# Designing a minibinder for a putative lumazine-binding protein

The target is a putative lumazine-binding protein from Actinomycetes, or possibly one domain of it.

Target sequence: MQDSRLSHGSTADTIVTMSNHDTDDHPSSTRNGPVSEPEHGLGVAAGVDVPDAVLAPLVAYAAGHATGDPAHFHEAFLPTAHVEGLRDGRFVSWDLAAYCANFTGSPAADESSRRRRIEHVAVTGTVGTATMTLQHGPHTFTDVFLLVCDDGAWRIANKVYHRDRRGVTSAPSVTVT

Starting binder sequence: MDEAERLYREAKEILENPDEDSAEKMREVFKRASTPAQNSVKTRVKELIKEEGQDPEFRKIFEDMFGDVN

Folding the sequences together gives this model.
Amino acid sequence: MQDSRLSHGSTADTIVTMSNHDTDDHPSSTRNGPVSEPEHGLGVAAGVDVPDAVLAPLVAYAAGHATGDPAHFHEAFLPTAHVEGLRDGRFVSWDLAAYCANFTGSPAADESSRRRRIEHVAVTGTVGTATMTLQHGPHTFTDVFLLVCDDGAWRIANKVYHRDRRGVTSAPSVTVT
Amino acid sequence: MDEAERLYREAKEILENPDEDSAEKMREVFKRASTPAQNSVKTRVKELIKEEGQDPEFRKIFEDMFGDVN
């Protein structure tokens, strides 16, 4: 029975019954504690309320970073995707093959301390946008994604990014650049 | 192109005779190469590393030569 009484589009109702919302079908005792670590260091902000299918490419993206296995990026991105941003003040554009060439099949040494968080997702029909923050060592990255749904499968059409140095006023931690 | 071939040969030599100063110098030169040349070099070096049996030291040298990624 589909009751479209979504006056609010509350994320708590649909996602996981984790929210303590006032609904008659709320098994609040099923999972509440911070008992588990997020898979691949990936969290989801409270305001994100989209079907799991929309999040799937972002989950695969996080898995690619967590494992270092580029197969996950091939699952997450369209084959035509590009990864683009400024590196040392210069615009860089990598197609998917070039992006994947940076991954050797093993996790980064500091993977256990890395954290990623989906901050925002908006969907209109078959397209969407998403923002993720990534804490990779002393740096914070903001990734911005364009998403496309093709025959029910959501994929990343493009990623742009910005690197920021969180709270650091001294030289970067990387010495061999 | 001859730029891509030259850079690849230098990267291969660094993998075979690891030296942190050489990797750093390579990185500075590599940053200025065209995007197609960079992509070609990274891809070829990654294939070498796979052929050499996934030595963790080679993975670190790869990162030293080509930089971080997100």

Every structure and binding effect described here is computed, and none has been measured.

1. Problem: The starting binder, our baseline, has no reliable pose on the target, so its contacts are unknown. How does it fare with asparagine in place of Glu20 (second helix) and lysine in place of Arg59 (fourth helix)? Solution: It becomes a poorer predicted binder. The pose remains uncertain, leaving no contacts to explain why.

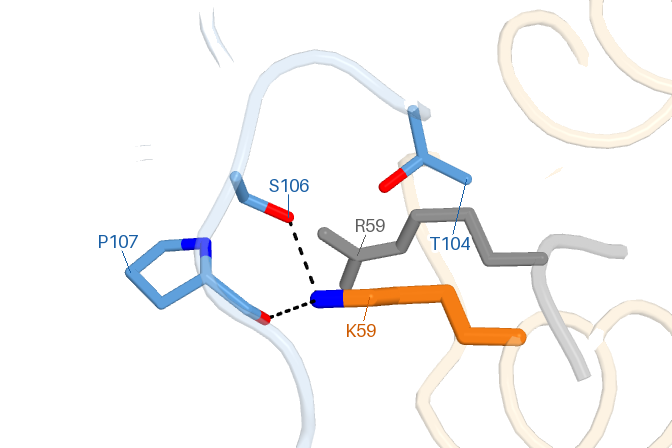
Lysine in place of binder Arg59 near target Thr104, Ser106 and Pro107, with the old side chain gray, the new one orange and target residues blue. Each close-up shows one of several predicted models, with close polar atoms joined by dashes; the text counts only contacts that most of the models share.

2. Problem: What follows from glycine in place of Asn70, the last residue of the binder's tail? Solution: By the model, binding is less likely. Glycine removes a hydrogen-bonding side chain and loosens the backbone, but without a dependable pose neither effect can be blamed.

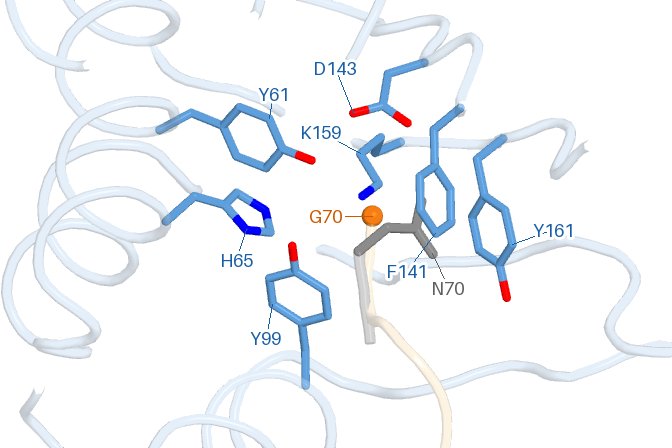
Glycine in place of binder Asn70, with target residues including Tyr99, Phe141, Asp143 and Lys159.

3. Problem: What about isoleucine, branched and nonpolar, in place of the same Asn70? Solution: This design is also a poorer predicted binder and remains unplaced. Like glycine, isoleucine lacks asparagine's amide, which may matter here.

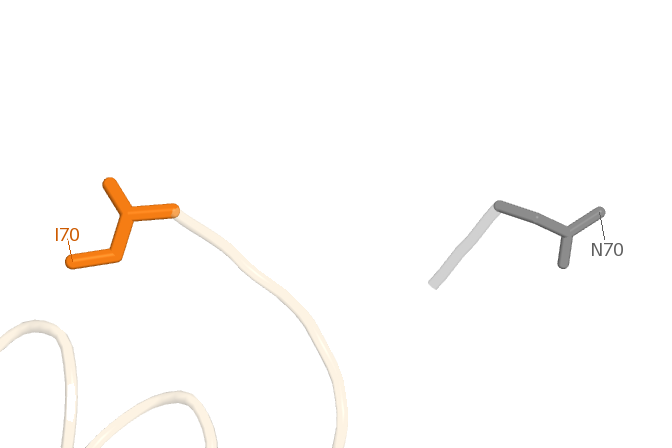
Isoleucine in place of binder Asn70, with the old binder laid onto the new pose and no target residue close enough to draw.

4. Problem: How does the binder respond to valine in place of Asp64 (fourth helix) and tyrosine in place of Asn70? Solution: The model makes it less likely to bind. No trustworthy pose emerges, and the two effects cannot be separated.

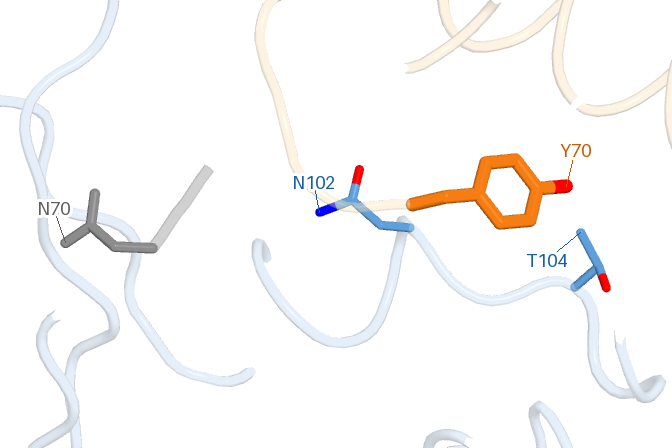
Tyrosine in place of binder Asn70 near target Asn102 and Thr104, with the old binder laid onto the new pose.

5. Problem: What does a larger aromatic ring do in the binder's fourth helix, with tryptophan in place of Phe62? Solution: The result is a poorer predicted binder. The extra bulk may fit badly, though the pose is too uncertain to show it.

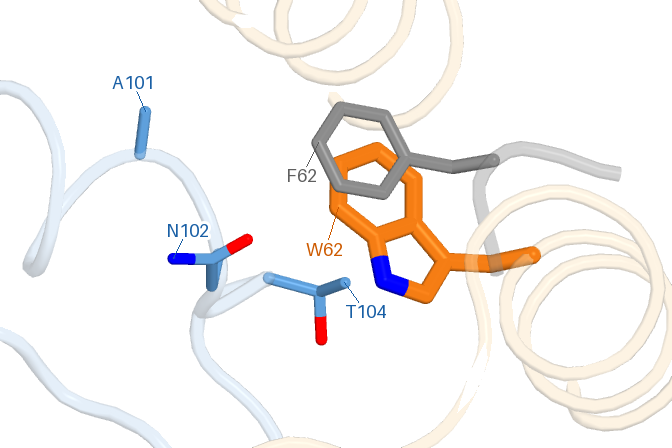
Tryptophan in place of binder Phe62 near target Ala101, Asn102 and Thr104.

6. Problem: What if tryptophan in place of Phe62 comes with asparagine in place of Glu24, in the binder's second helix? Solution: Binding is again less likely than for the baseline, by the model. Removing that negative charge does not rescue the tryptophan design or settle its pose.

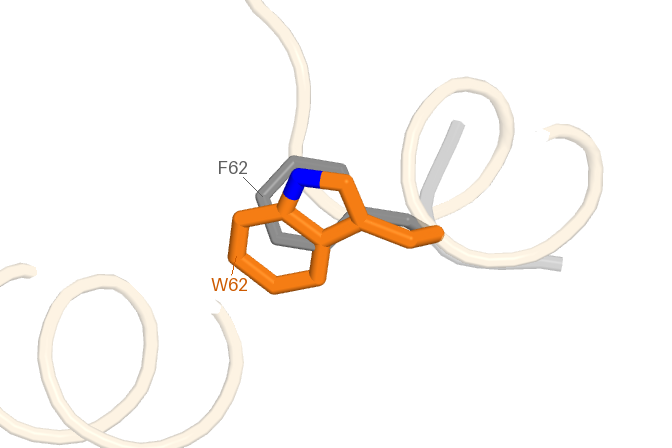
Tryptophan in place of binder Phe62, with the old binder laid onto the new pose and no target residue within drawing range.

7. Problem: The binder's second helix takes tyrosine in place of Glu20 and serine in place of Arg27. What does removing both charges do? Solution: It gives a poorer predicted binder, with no reliable contacts to suggest a cause.

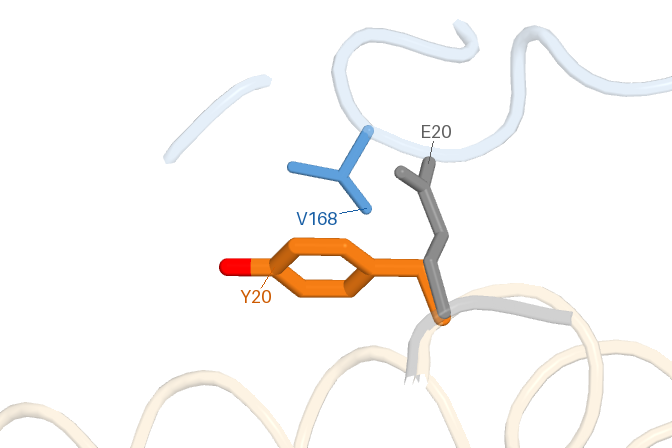
Tyrosine in place of binder Glu20 near target Val168, with the old binder laid onto the new pose.

8. Problem: In the same binder helix, what comes of histidine in place of Lys31? Solution: The design is less likely to bind, by the model. Histidine is shorter and mostly uncharged, but the unsettled pose leaves the reason open.

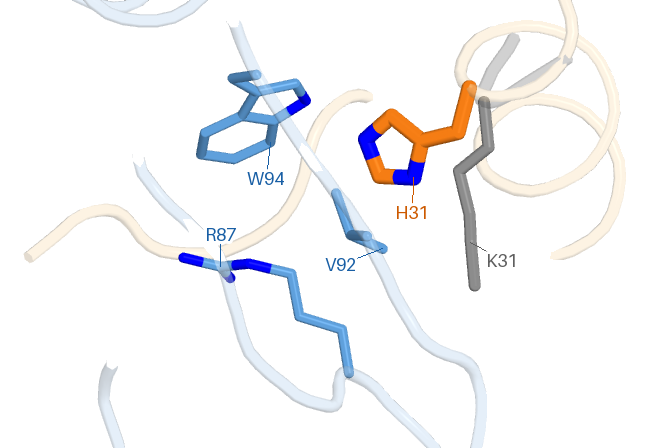
Histidine in place of binder Lys31 near target Arg87, Val92 and Trp94, with the old binder laid onto the new pose.

9. Problem: The binder's third helix takes glutamine in place of Thr35 and leucine in place of Thr43, neither of which has known contacts. What happens? Solution: This is a better predicted binder and becomes the baseline. A credible pose appears, with Gln35 against target Ala98 and Leu43 against target Ala101. Longer side chains may reach these small helix residues more easily, and both suit a helix better than threonine does. Neither substitution can be credited alone.

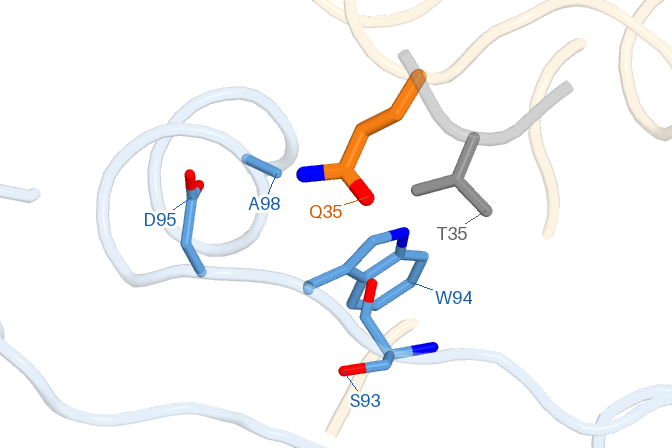
Glutamine in place of binder Thr35 near target Ser93, Trp94, Asp95 and Ala98.

10. Problem: Asp68, in the binder's tail, hydrogen-bonds to target His139 and, through its backbone, to target Arg87. What is the effect of valine in place of Asp68? Solution: The design is far more likely to bind, by the model, and is carried forward. Val68 keeps the backbone bond and packs against target His136 and His139. These rings probably suit a nonpolar neighbor better than a carboxylate, which is costly to strip of water. Elsewhere, binder Lys31 gains a backbone bond to target Arg90, while binder Val69 leaves target Tyr99.

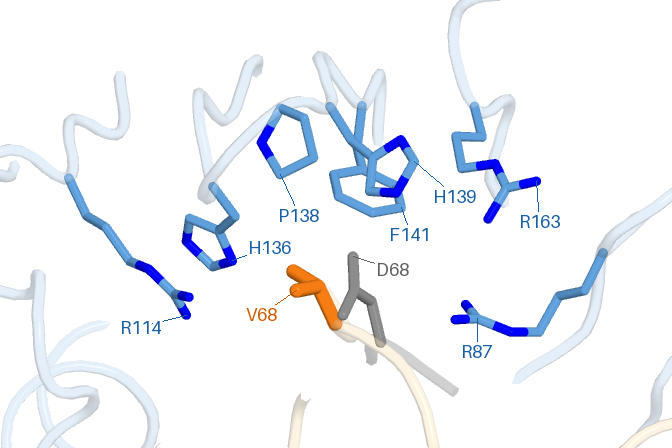
Valine in place of binder Asp68, with target residues including Arg87, His136, His139 and Phe141.

11. Problem: Binder Arg59 rests on target Thr104, Pro107 and Ala108, bonds to the backbone of Ser106, and lies near the like charge of Arg114. Binder Asp21 (second helix) has no steady contact. What follows from isoleucine in place of Arg59 and glutamate in place of Asp21? Solution: A better predicted binder results, and it becomes the baseline. Ile59 packs on target Thr104 and Ser106, and binder Lys42 gains contact with target Ala101 and Asn102. Relief of charge repulsion is a plausible cause. Glu21 makes no steady contact, but an indirect contribution cannot be excluded.

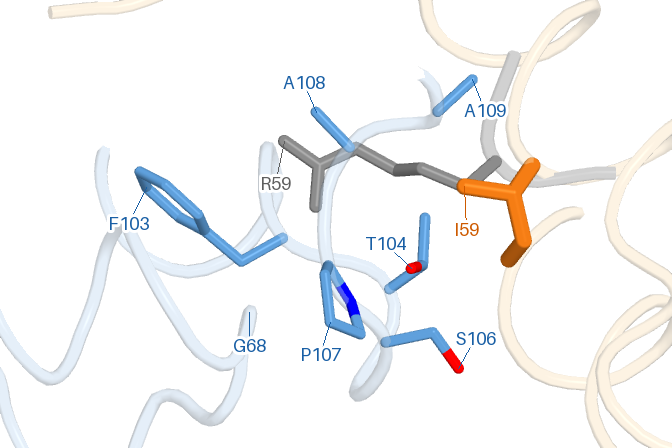
Isoleucine in place of binder Arg59, with target residues including Thr104, Ser106, Pro107 and Ala108.

12. Problem: Binder Asn39 (third helix) touches target Ala98, and binder Ile59 touches target Thr104 and Ser106. How do histidine in place of Asn39 and leucine in place of Ile59 compare? Solution: Predicted binding is about the same, so the baseline stays. Leu59 keeps isoleucine's partners, and His39 touches target Ala97 as well as Ala98. Leucine's similar size and nonpolar character probably let it do the same job.

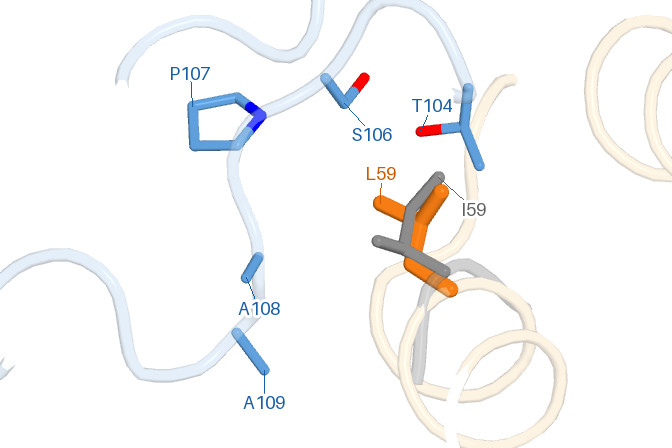
Leucine in place of binder Ile59, beside the target loop residues Thr104 and Ser106 through Ala109.

13. Problem: Gln54, in a binder loop, hydrogen-bonds to target Ser106 and the backbone of Thr104, the residues on which binder Ile59 rests. What do tryptophan in place of Gln54 and methionine in place of Ile59 do? Solution: By the model, the design is less likely to bind. Met59 keeps the packing and adds target Ala108, but Trp54 only grazes Ser106. The lost hydrogen bonds are the likelier cause, although the pair is not separated.

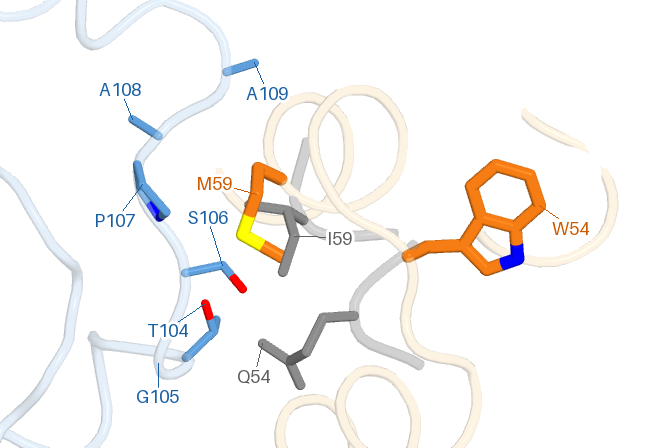
Tryptophan in place of binder Gln54 and methionine in place of Ile59, beside the target loop from Thr104 to Ala109.

14. Problem: Binder Asn70 hydrogen-bonds to target Asp143, packs on Phe141 and Tyr161, and bonds through its backbone to Tyr99 and Lys159. Binder Gln54 holds target Thr104 and Ser106. What about methionine in place of Asn70 and histidine in place of Gln54? Solution: This is a much poorer predicted binder. His54 keeps a bond to Ser106 but loses the one to Thr104. The tail shifts, and Met70 trades its hydrogen bonds for a backbone bond to target His136, packing on Trp94, Tyr99, Asn102 and Phe103. Asparagine's amide may anchor the tail, which would fit the earlier losses with glycine, isoleucine and tyrosine, though His54 may share the blame.

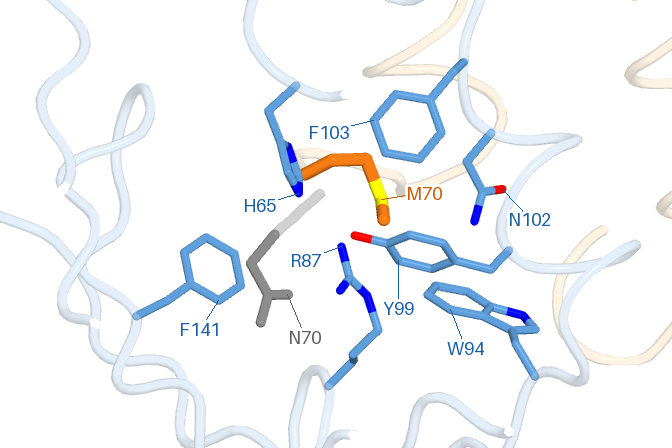
Methionine in place of binder Asn70, with target residues including Trp94, Tyr99, Asn102 and Phe103.

15. Problem: In the binder's third helix, Leu43 touches target Ala101. Binder Lys46 packs on target Ala101, Phe103 and Thr104 and bonds to the backbone of Cys100 and Phe103. What comes of alanine in place of Leu43 and methionine in place of Lys46? Solution: Binding becomes far less likely, by the model. Ala43 has no steady contact, and Met46 packs on target Asn102, Phe103 and Thr104 without hydrogen bonds. Binder Lys31 also loses its salt bridge to target Asp88, which binder Arg27 takes up. Lysine's amine probably suits the backbone carbonyls exposed where the target helix ends, but the lost leucine packing may count too.

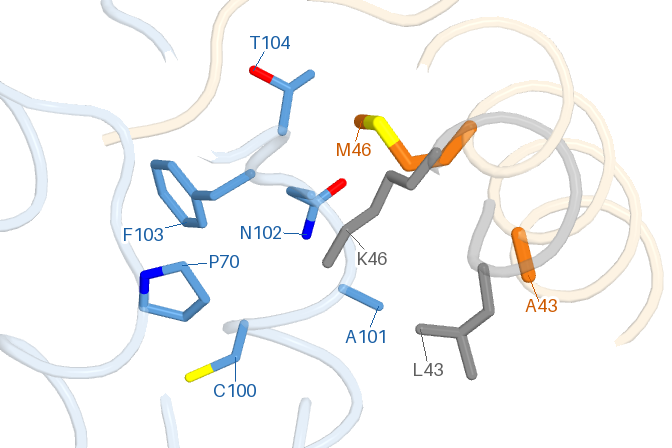
Alanine in place of binder Leu43 and methionine in place of Lys46, with target residues including Cys100 through Thr104.

16. Problem: Binder Glu24 has no lasting contact with the target. What does reversing its charge do, with arginine in place of Glu24? Solution: Predicted binding is essentially unchanged, and the baseline is kept. Arg24 finds no steady partner either, so charge here seems to matter little.

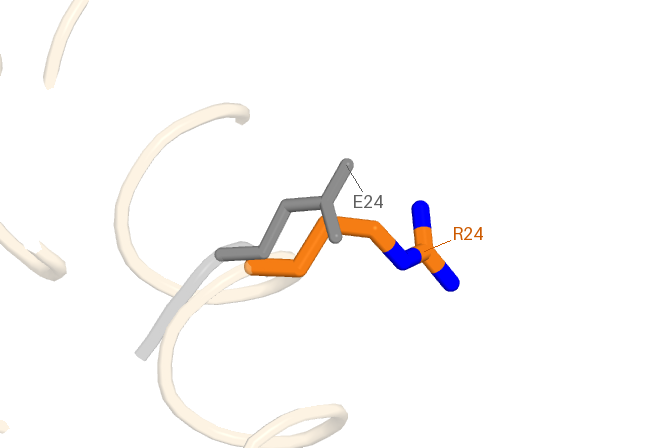
Arginine in place of binder Glu24, with no target residue near enough to draw.

17. Problem: Binder Glu63 (fourth helix) forms a salt bridge with target Arg114 while lying near the like-charged Asp110. Binder Ile59 packs on target Thr104 and Ser106. How do aspartate in place of Glu63 and tryptophan in place of Ile59 fare? Solution: They make a far poorer predicted binder, and the pose is no longer reliable. Tryptophan may crowd the target loop, or aspartate may fall short of Arg114, but no contacts remain to decide.

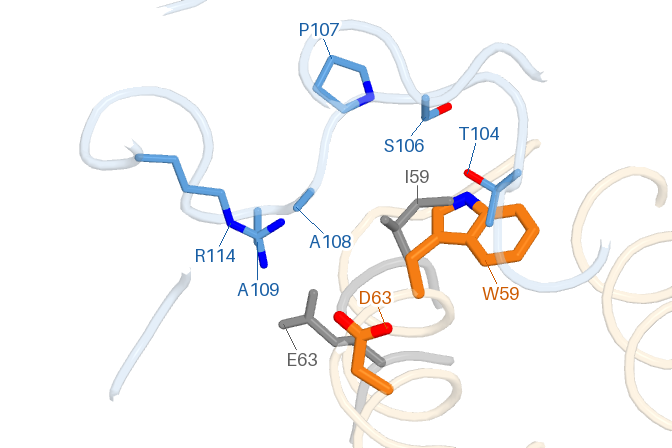
Tryptophan in place of binder Ile59 and aspartate in place of Glu63, with target residues including Thr104, Ser106 and Arg114.

18. Problem: Binder Phe62 lies against target Asn102 and Thr104, next to binder Glu63 and its bridge to target Arg114. What results from isoleucine in place of Phe62 and serine in place of Glu63? Solution: The model finds this design much less likely to bind. Ile62 only brushes Thr104, and Ser63 has no steady contact. Losing the ring's packing and the salt bridge probably outweighs any relief from target Asp110, though their shares are unknown.

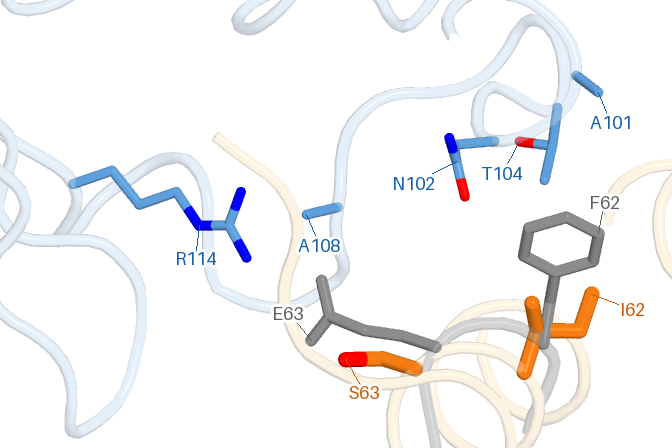
Isoleucine in place of binder Phe62 and serine in place of Glu63, with target residues including Asn102, Thr104 and Arg114.

The best overall is design 11, a far better predicted binder than the start, with a confidently modelled interface. It carries glutamate in place of Asp21, glutamine in place of Thr35, leucine in place of Thr43, isoleucine in place of Arg59 and valine in place of Asp68.

Final binder sequence: MDEAERLYREAKEILENPDEESAEKMREVFKRASQPAQNSVKLRVKELIKEEGQDPEFIKIFEDMFGVVN

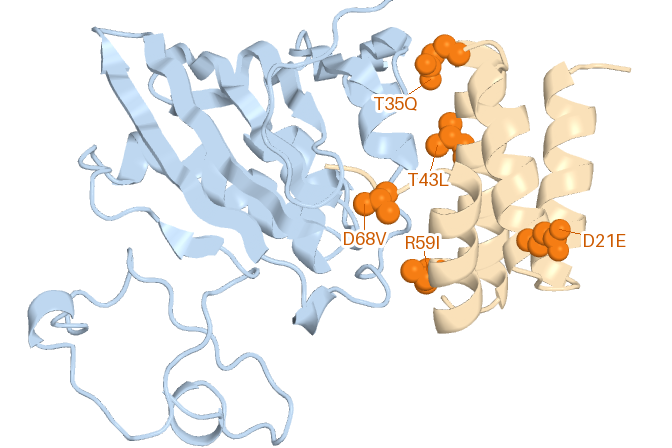
The whole final complex, with the target pale blue, the binder pale orange and side chains that differ from the start as orange spheres.

Along the target helix, the predictions favor side chains with reach: binder Leu43 on target Ala101, and binder Lys46 bonding to the backbone of target Cys100 and Phe103. Nearby, binder Gln35 now hydrogen-bonds to target Trp94, and binder Lys31 pairs with target Asp88.

At the target's Thr104 and Ser106 loop, they favor a hydrogen-bonding glutamine at binder position 54, a medium nonpolar residue such as isoleucine or leucine at 59, and phenylalanine at 62. Glutamate at 63 reaches target Arg114.

In the binder's tail, they favor valine at 68 against target His136, His139 and Phe141, the clearest single gain, and asparagine at 70 bonding to target Asp143.

The predictions disfavor aspartate at binder position 68, positive charge at 59, tryptophan at 62 and every tested replacement of Asn70. They also argue against added bulk at 54 or 59, shorter side chains at 43 or 63, and losing the amine at 46, though that evidence comes from paired substitutions.